Binder edits against a TIGR02391 family protein

The target was a TIGR02391 family protein from Micrococcales.

Target sequence: MVSSASALFADNQYDSAVTEAMKSVEVRVRRLTGLELSGAALMQEVFKPKSFMLDVGVEEGRSGSDEREGFFYLFRGAMVGIRNPKAHELAQGDDPHEALEALALASLLHRRMDIAEERLT

Starting minibinder: SPRARREELLLFALVSAVADGMDPSDRLVRSIARALRRSPSLRRFFEREAEEVDTPRVRRFRRRVERELRR

This is the structural model for those sequences.
């Protein structure tokens, strides 16, 4: 009964689900922009303030500028700190709470991607 | 039980991420199907959540999982 938190997703499936969620974010960004970059470099190019290629913001004015800059860091940080297996090798594979938090972040990023994608059409 | 609750929460978070745009690999889909096969209560939970979050992305995900369950 002990350590059955991983029984549902045997063989470190929590890490796999989190990594896959963040890879899915990256793939979607690449698809929408056509760039041949990856990871943090992709997010840097796509979401850099003042010349973003995808607009994920919902606010206007100064608040909107701060929001877009914030998401620039979130997209980039997700690639560096969560998607890379080495960055969370010991922490996320063993802690279902961190897995839940990482999946929620991926969900947030995807929801903002819906906004950006709709603006392209 | 606390353990079962954690499994349900993780599955809920995964279904939510799929609804929002995550595209799970075939490997992850197979892992989910194996878990649902071993746990009828978790399978009922999955079916309820997927029915409640009834979007094109979730419907496609459900079909992939169901296909694996039949194998």
């Amino acid at each position: 009964m002990v350590s059955s938190a991983s029984a549902l997703f045997a063989d470190n499936q929590y890490d796999s689900a989190v990594t896959e969620a963040m890879k899915s974010v990256e793939v979607r960004v690449r698809r929408l922009t056509g760039l041949e970059l990856s990871g943090a470099a992709l997010m840097q190019e796509v979401f850099k303030p003042k010349s973003f290629m995808l607009d994920v913001g919902v606010e206007e004015g100064r608040s909107g500028s701060d929001e877009r800059e914030g998401f620039f860091y979130l997209f980039r940080g997700a690639m560096v700190g969560i998607r890379n297996p080495k960055a969370h090798e010991l922490a996320q594979g063993d802690d279902p709470h961190e897995a839940l938090e990482a999946l929620a972040l991926a969900s947030l990023l995807h929801r903002r991607m819906d906004i950006a994608e709709e603006r392209l059409t | 039980s606390p353990r079962a609750r954690r499994e349900e929460l993780l599955l809920f978070a995964l279904v939510s991420a799929v609804a929002d745009g995550m595209d799970p690999s075939d490997r992850l889909v197979r892992s989910i199907a194996r878990a649902l096969r071993r746990s009828p209560s978790l399978r009922r939970f999955f079916e309820r959540e997927a029915e409640e979050v009834d979007t094109p992305r979730v419907r496609r995900f459900r079909r992939r999982v169901e296909r694996e369950l039949r194998r």

All structures and binding effects here were computed by a model, not measured.

The first step, L10F, gave much higher predicted affinity and became the running best. Leu10, in the binder's first helix, had lain against target Tyr14, Ala99 and Leu100. The phenylalanine kept Tyr14 and reached Phe9, Ala17 and Leu103, suggesting that a broad ring filled this hydrophobic patch better. Binder Arg38 and Ser39 also settled against target Leu8.

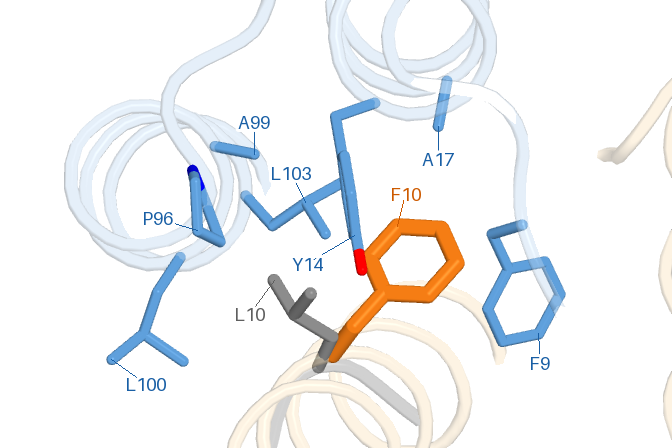
L10F near target Phe9, Tyr14 and Leu103, with the old side chain gray, the new one orange and target residues blue. In every panel, a dashed line is a polar contact in that particular model; the text follows the consensus of the predictions, so the two can differ.

R6L+M22R was heavily disfavored by the calculation. Binder Arg6 had rested on target Pro96, and the loop residue Met22 on target Glu20 and Ala21. The variant could not be placed reliably. Burying a charge at position 22 may have been costly, but the edits were not separated.

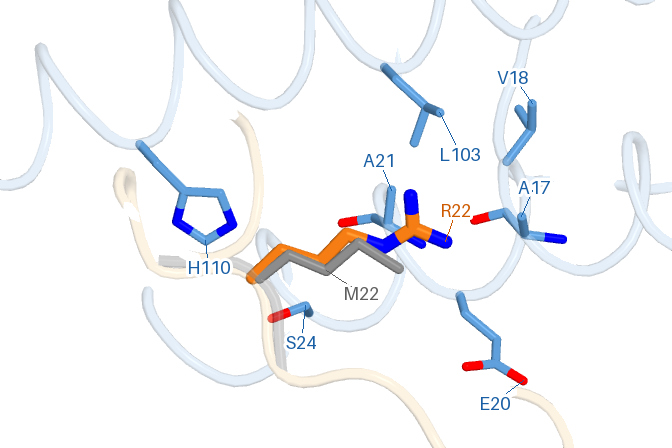
M22R, overlaid on the earlier pose, near target Glu20 and Ala21.

With D20T+R38V, predicted binding was far weaker. Binder Asp20 had made a hydrogen bond to target Ser107 and a salt bridge to Arg111. Arg38, in the second helix, had hydrogen-bonded to target Ser6 and the Ala7 backbone. Both replacements were uncharged and branched, poorly suited to those roles, and no dependable pose emerged.

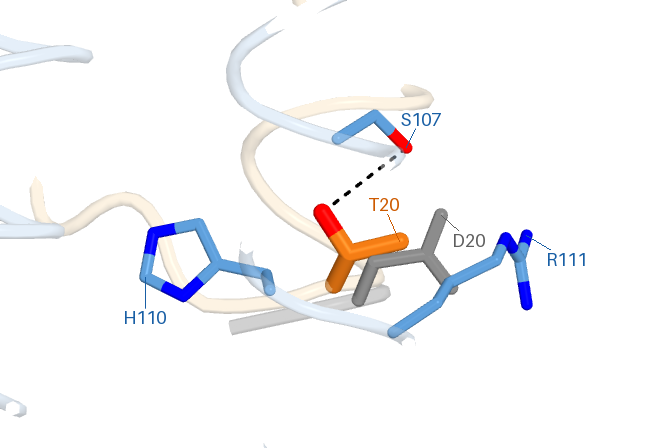
D20T near target Ser107, His110 and Arg111.

A17G+S25T was also much inferior by the score. The backbone of binder Ala17 had hydrogen-bonded to target Ser107, while Ser25 in the loop had held target Glu20 through both backbone and side chain. Glycine could have loosened the helix, or threonine's methyl crowded the loop, but the pose was too uncertain to tell.

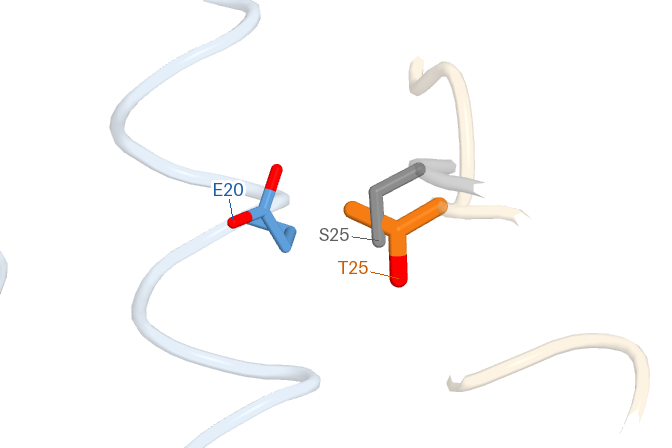
S25T beside target Glu20.

On its own, D20F sharply lowered predicted affinity, and the model found no convincing complex. A phenyl ring could replace neither the aspartate's hydrogen bond to target Ser107 nor its salt bridge to Arg111, so this site probably needed a polar, acidic partner.

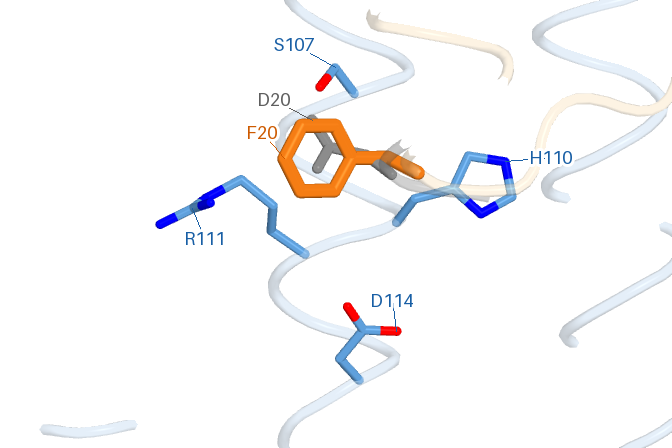
D20F near target Ser107, His110, Arg111 and Asp114.

The calculation strongly disfavored F10Y+S16R, which had no reliable placement. Tyrosine added a hydroxyl to the ring that had sat among target Phe9, Tyr14, Ala17 and Leu103, where it may have lacked a partner. Binder Ser16 had only grazed target Ser107, but a bulky arginine there could also have interfered.

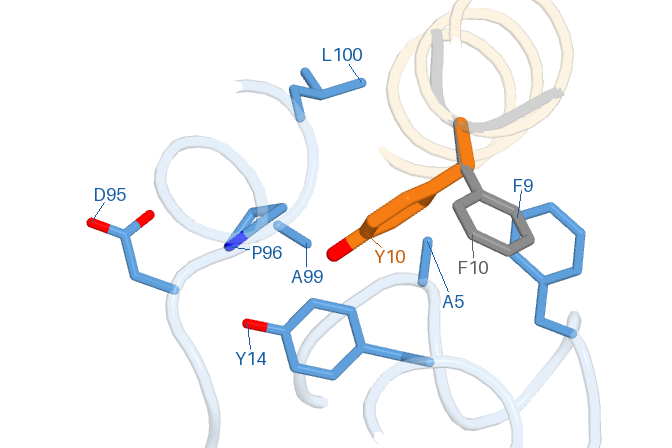
F10Y near target Phe9, Tyr14, Ala99 and Leu100.

F10M alone made predicted binding much weaker and left the pose unresolved. Methionine is hydrophobic but slender and flexible. Together with the original leucine, it suggested that the patch around target Phe9 and Tyr14 rewarded a rigid aromatic shape beyond simple hydrophobicity.

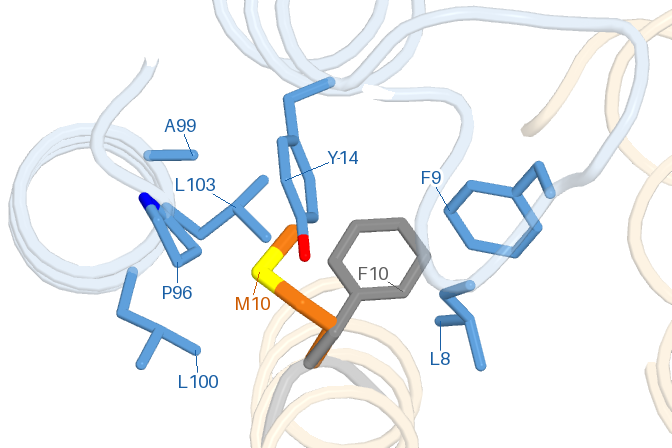
F10M near target Phe9, Tyr14 and Leu103.

Predicted affinity was far lower for L14K+A17L+R38K. The edits put a charge at binder position 14, which had brushed target Leu103, enlarged position 17 beside target Ser107, and removed the guanidinium group of Arg38 near target Ser6 and Ala7. Without a trustworthy pose, the loss could not be assigned to any one of them.

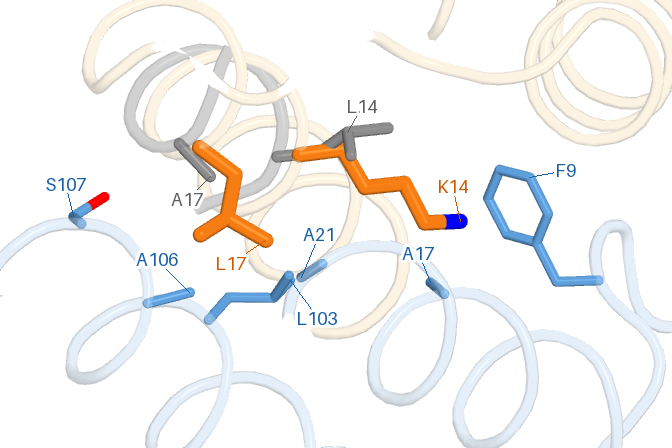
A17L and L14K, overlaid on the earlier pose, near target Phe9, Leu103 and Ser107.

R3Q+L11K+M22F proved greatly inferior by the score. Binder position 3 lost its faint contact with target residues 5 to 7, and Phe22 met target Glu20 and Ala21 as methionine had. Lys11 traded leucine's packing on target Phe9 for a hydrogen bond to Gln13, while binder Glu7 left target Leu8 and Phe9 for Tyr14. Losing that hold on the target's loop may have outweighed the new bonds.

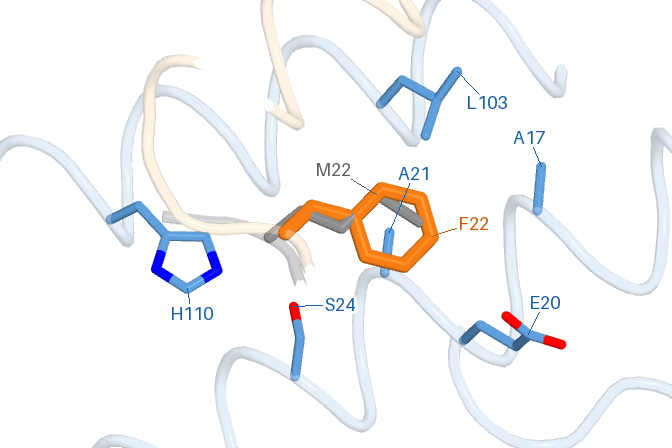
M22F near target Glu20, Ala21 and Ser24.

S16E+A17N+R27E was favored by the calculation and became the running best. Where the backbone of binder Ala17 had bonded to target Ser107, Asn17 lay against target Ala21 and hydrogen-bonded to the Leu103 backbone. Neither glutamate made a lasting contact, though both made the binder more negative. Binder Arg3 gained a hydrogen bond to target Ser6 and Arg6 a salt bridge to Asp95, while binder Asp20 lost some packing. The asparagine was a plausible contributor but was not tested alone.

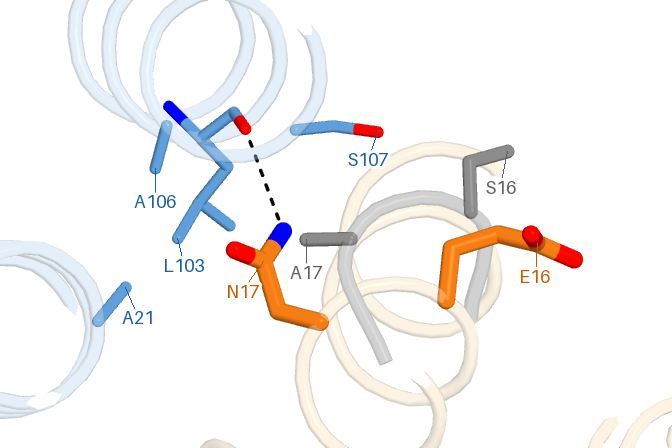
A17N and S16E near target Ala21, Leu103 and Ser107.

M22F+P24H led to much weaker predicted binding. Binder Met22 had spanned target Ala17, Glu20 and Ala21, whereas the ring shifted to Ala21 and Ser24. His24, like the proline, only skimmed target Glu20, and the Arg6 salt bridge to target Asp95 disappeared. The ring may have fitted less well, or losing proline may have slackened the binder's loop.

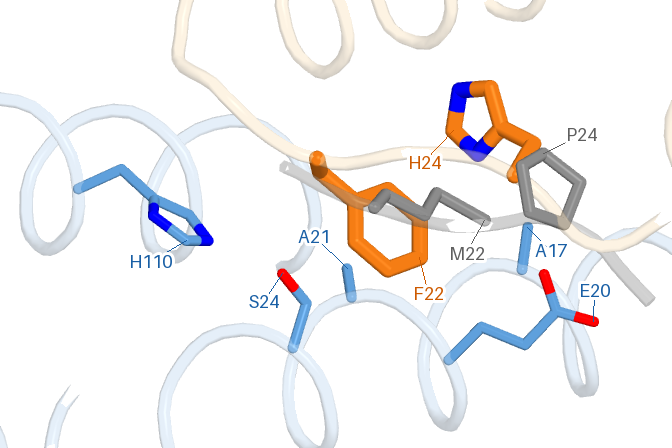
M22F and P24H near target Ala17, Glu20, Ala21 and Ser24.

R6L+N17A left predicted affinity essentially unchanged and was not kept. Binder Leu6 gave up the salt bridge to target Asp95 and lay across Pro96 and His97. Binder Ala17 lost asparagine's contacts but restored the backbone bond to target Ser107. Either both edits mattered little or their effects canceled.

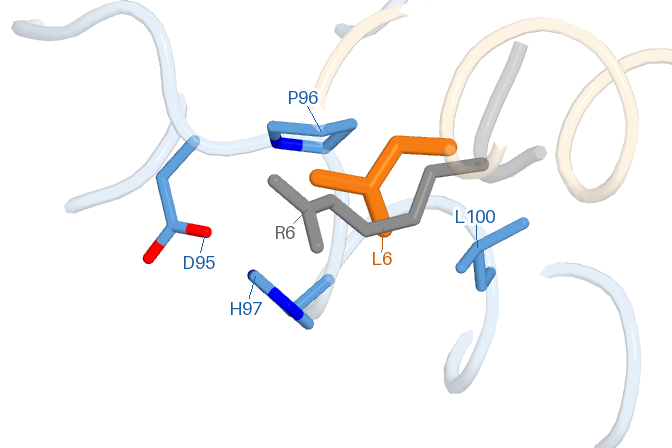
R6L near target Asp95, Pro96 and His97.

E7D+D20S+A35D was disfavored by a wide margin in the calculation. The shorter binder Asp7 bonded to target Tyr14 instead of the Leu8 backbone, and Ser20 lost the links to target Ser107 and Arg111. Binder Asp35 gained a hydrogen bond to target Gln13 but put a charge against Leu8 and Phe9. Each change could have hurt, and the new polar contacts evidently did not compensate.

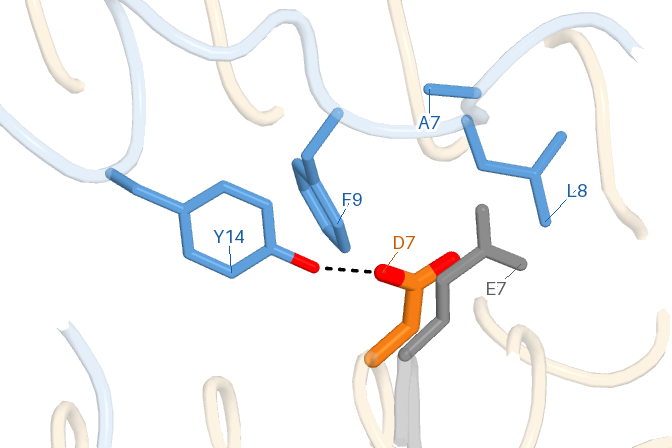
E7D near target Leu8, Phe9 and Tyr14.

For L9W+L11V+N17F, predicted binding was far weaker, with no credible pose. Binder Leu9 had touched target Leu100, and Leu11 target Phe9. The edits enlarged the first, shortened the second and removed Asn17's hydrogen bond to the target Leu103 backbone. Crowding by the added rings was possible but unconfirmed.

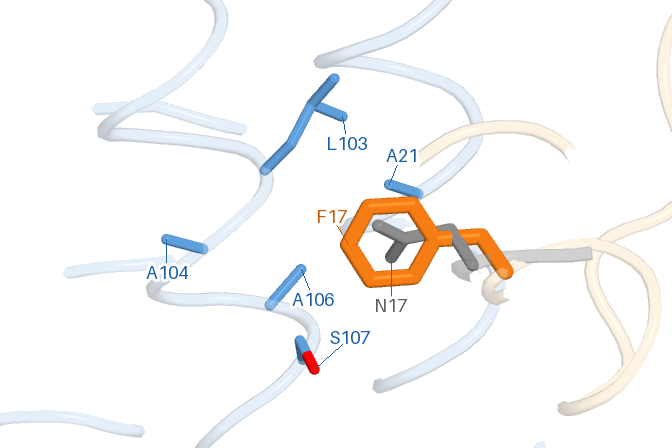
N17F near target Ala21, Leu103 and Ser107.

L9R+S31G was superior by the score and took over as the running best. Binder Arg9 still leaned on target Leu100, presumably through its aliphatic stem. Gly31, in the second helix, lost serine's hydrogen bond to target Gln13 and only brushed Phe9 and Gln13. These contacts did not explain the gain.

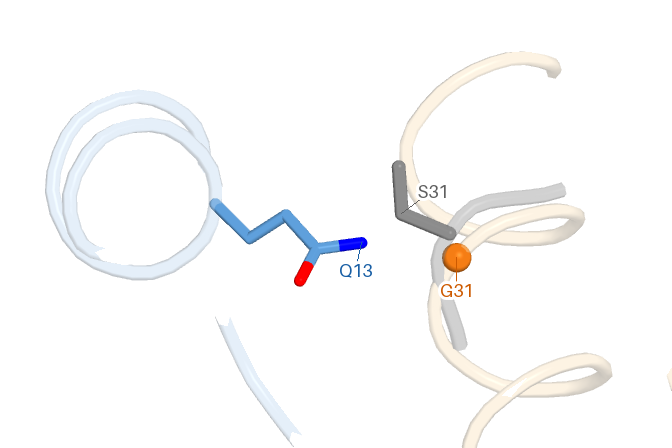
S31G beside target Gln13.

Predicted affinity was higher again with R6L+L14V+E49Q, which became the running best. Binder position 6 moved from target Pro96 to His97, Val14 lightly touched target Ala17 and Leu103, and Gln49 in the third helix stayed clear of the target. Binder Asn17 picked up packing on target Ala21, and Leu28 on Gln13. A slightly different seating may have helped, though no single edit could be credited.

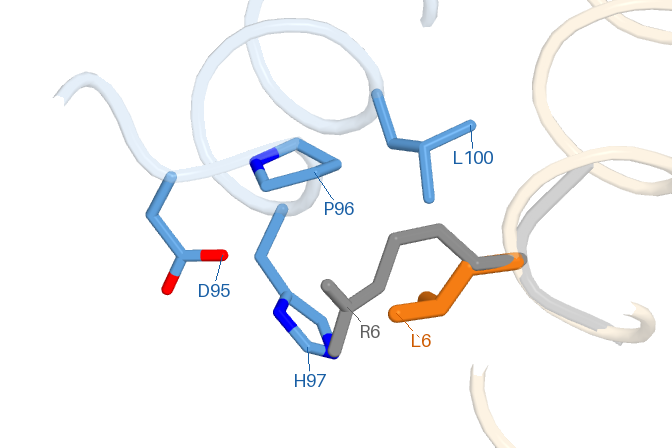
R6L near target Pro96, His97 and Leu100.

S25Y+R34Y was far inferior by the score and yielded no reliable complex. Binder Arg34 had made only glancing contact with target Gln13, while Ser25 had hydrogen-bonded closely to target Glu20. Tyrosine carries its hydroxyl much farther out and probably could not reproduce that geometry, although either edit might have been responsible.

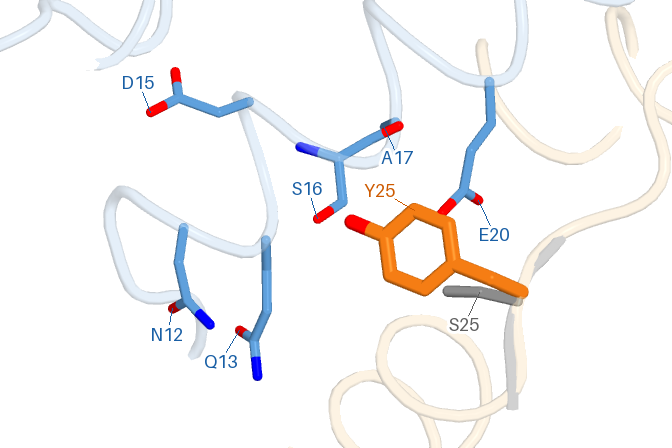
S25Y, overlaid on the earlier pose, near target Gln13, Ser16 and Glu20.

A13Y+N17F+E27L gave lower predicted affinity and was not kept. Binder Tyr13 extended from target Leu103 to Leu100, Ala104 and Ser107. Phe17 spread over target Ala21, Leu103, Ala106, Ser107 and His110 but lacked asparagine's hydrogen bond, and the Leu27 backbone bonded to target Gln13. Binder Asp20 ended up near the like-charged target Asp114, and Met22 lost target Ala17. The extra bulk may have displaced neighbors from better positions.

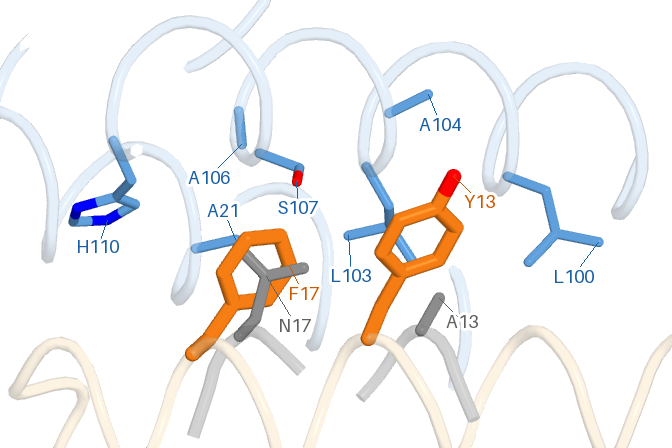
N17F and A13Y near target Ala21, Leu103, Ser107 and His110.

The best design overall carried R6L+L9R+L10F+L14V+S16E+A17N+R27E+S31G+E49Q. It had a confidently modelled interface and much stronger predicted binding than the start.

Final sequence: SPRARLEERFLFAVVENVADGMDPSDELVRGIARALRRSPSLRRFFERQAEEVDTPRVRRFRRRVERELRR

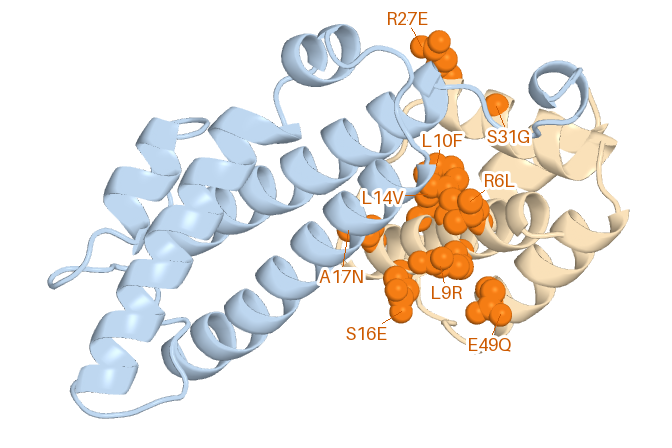
The final complex, with the target pale blue, the binder pale orange and side chains that differ from the start as orange spheres.

Against this target, the predictions most clearly favored phenylalanine at binder position 10, among target Phe9, Tyr14, Ala17 and Leu103, and aspartate at position 20, opposite target Arg111. Both preferences were supported by single edits. On evidence from combined edits, they also favored alanine at 13 and asparagine or alanine at 17 beside target Leu103, flexible methionine at 22 over target Ala21, and serine at 25 for target Glu20. The target's loop around Leu8 and Phe9 was held by the long polar side chains of binder Glu7 and Arg38 and the nonpolar Ala35 and Leu42. Binder positions 6 and 9 accepted either leucine or arginine.

The calculations argued against replacing Phe10 or removing the charge at 20. Less certainly, they disfavored bulky residues at binder positions 13, 17, 22 and 25, and changes that loosened the hold on target Leu8 and Phe9. Added contacts alone did not ensure stronger predicted binding.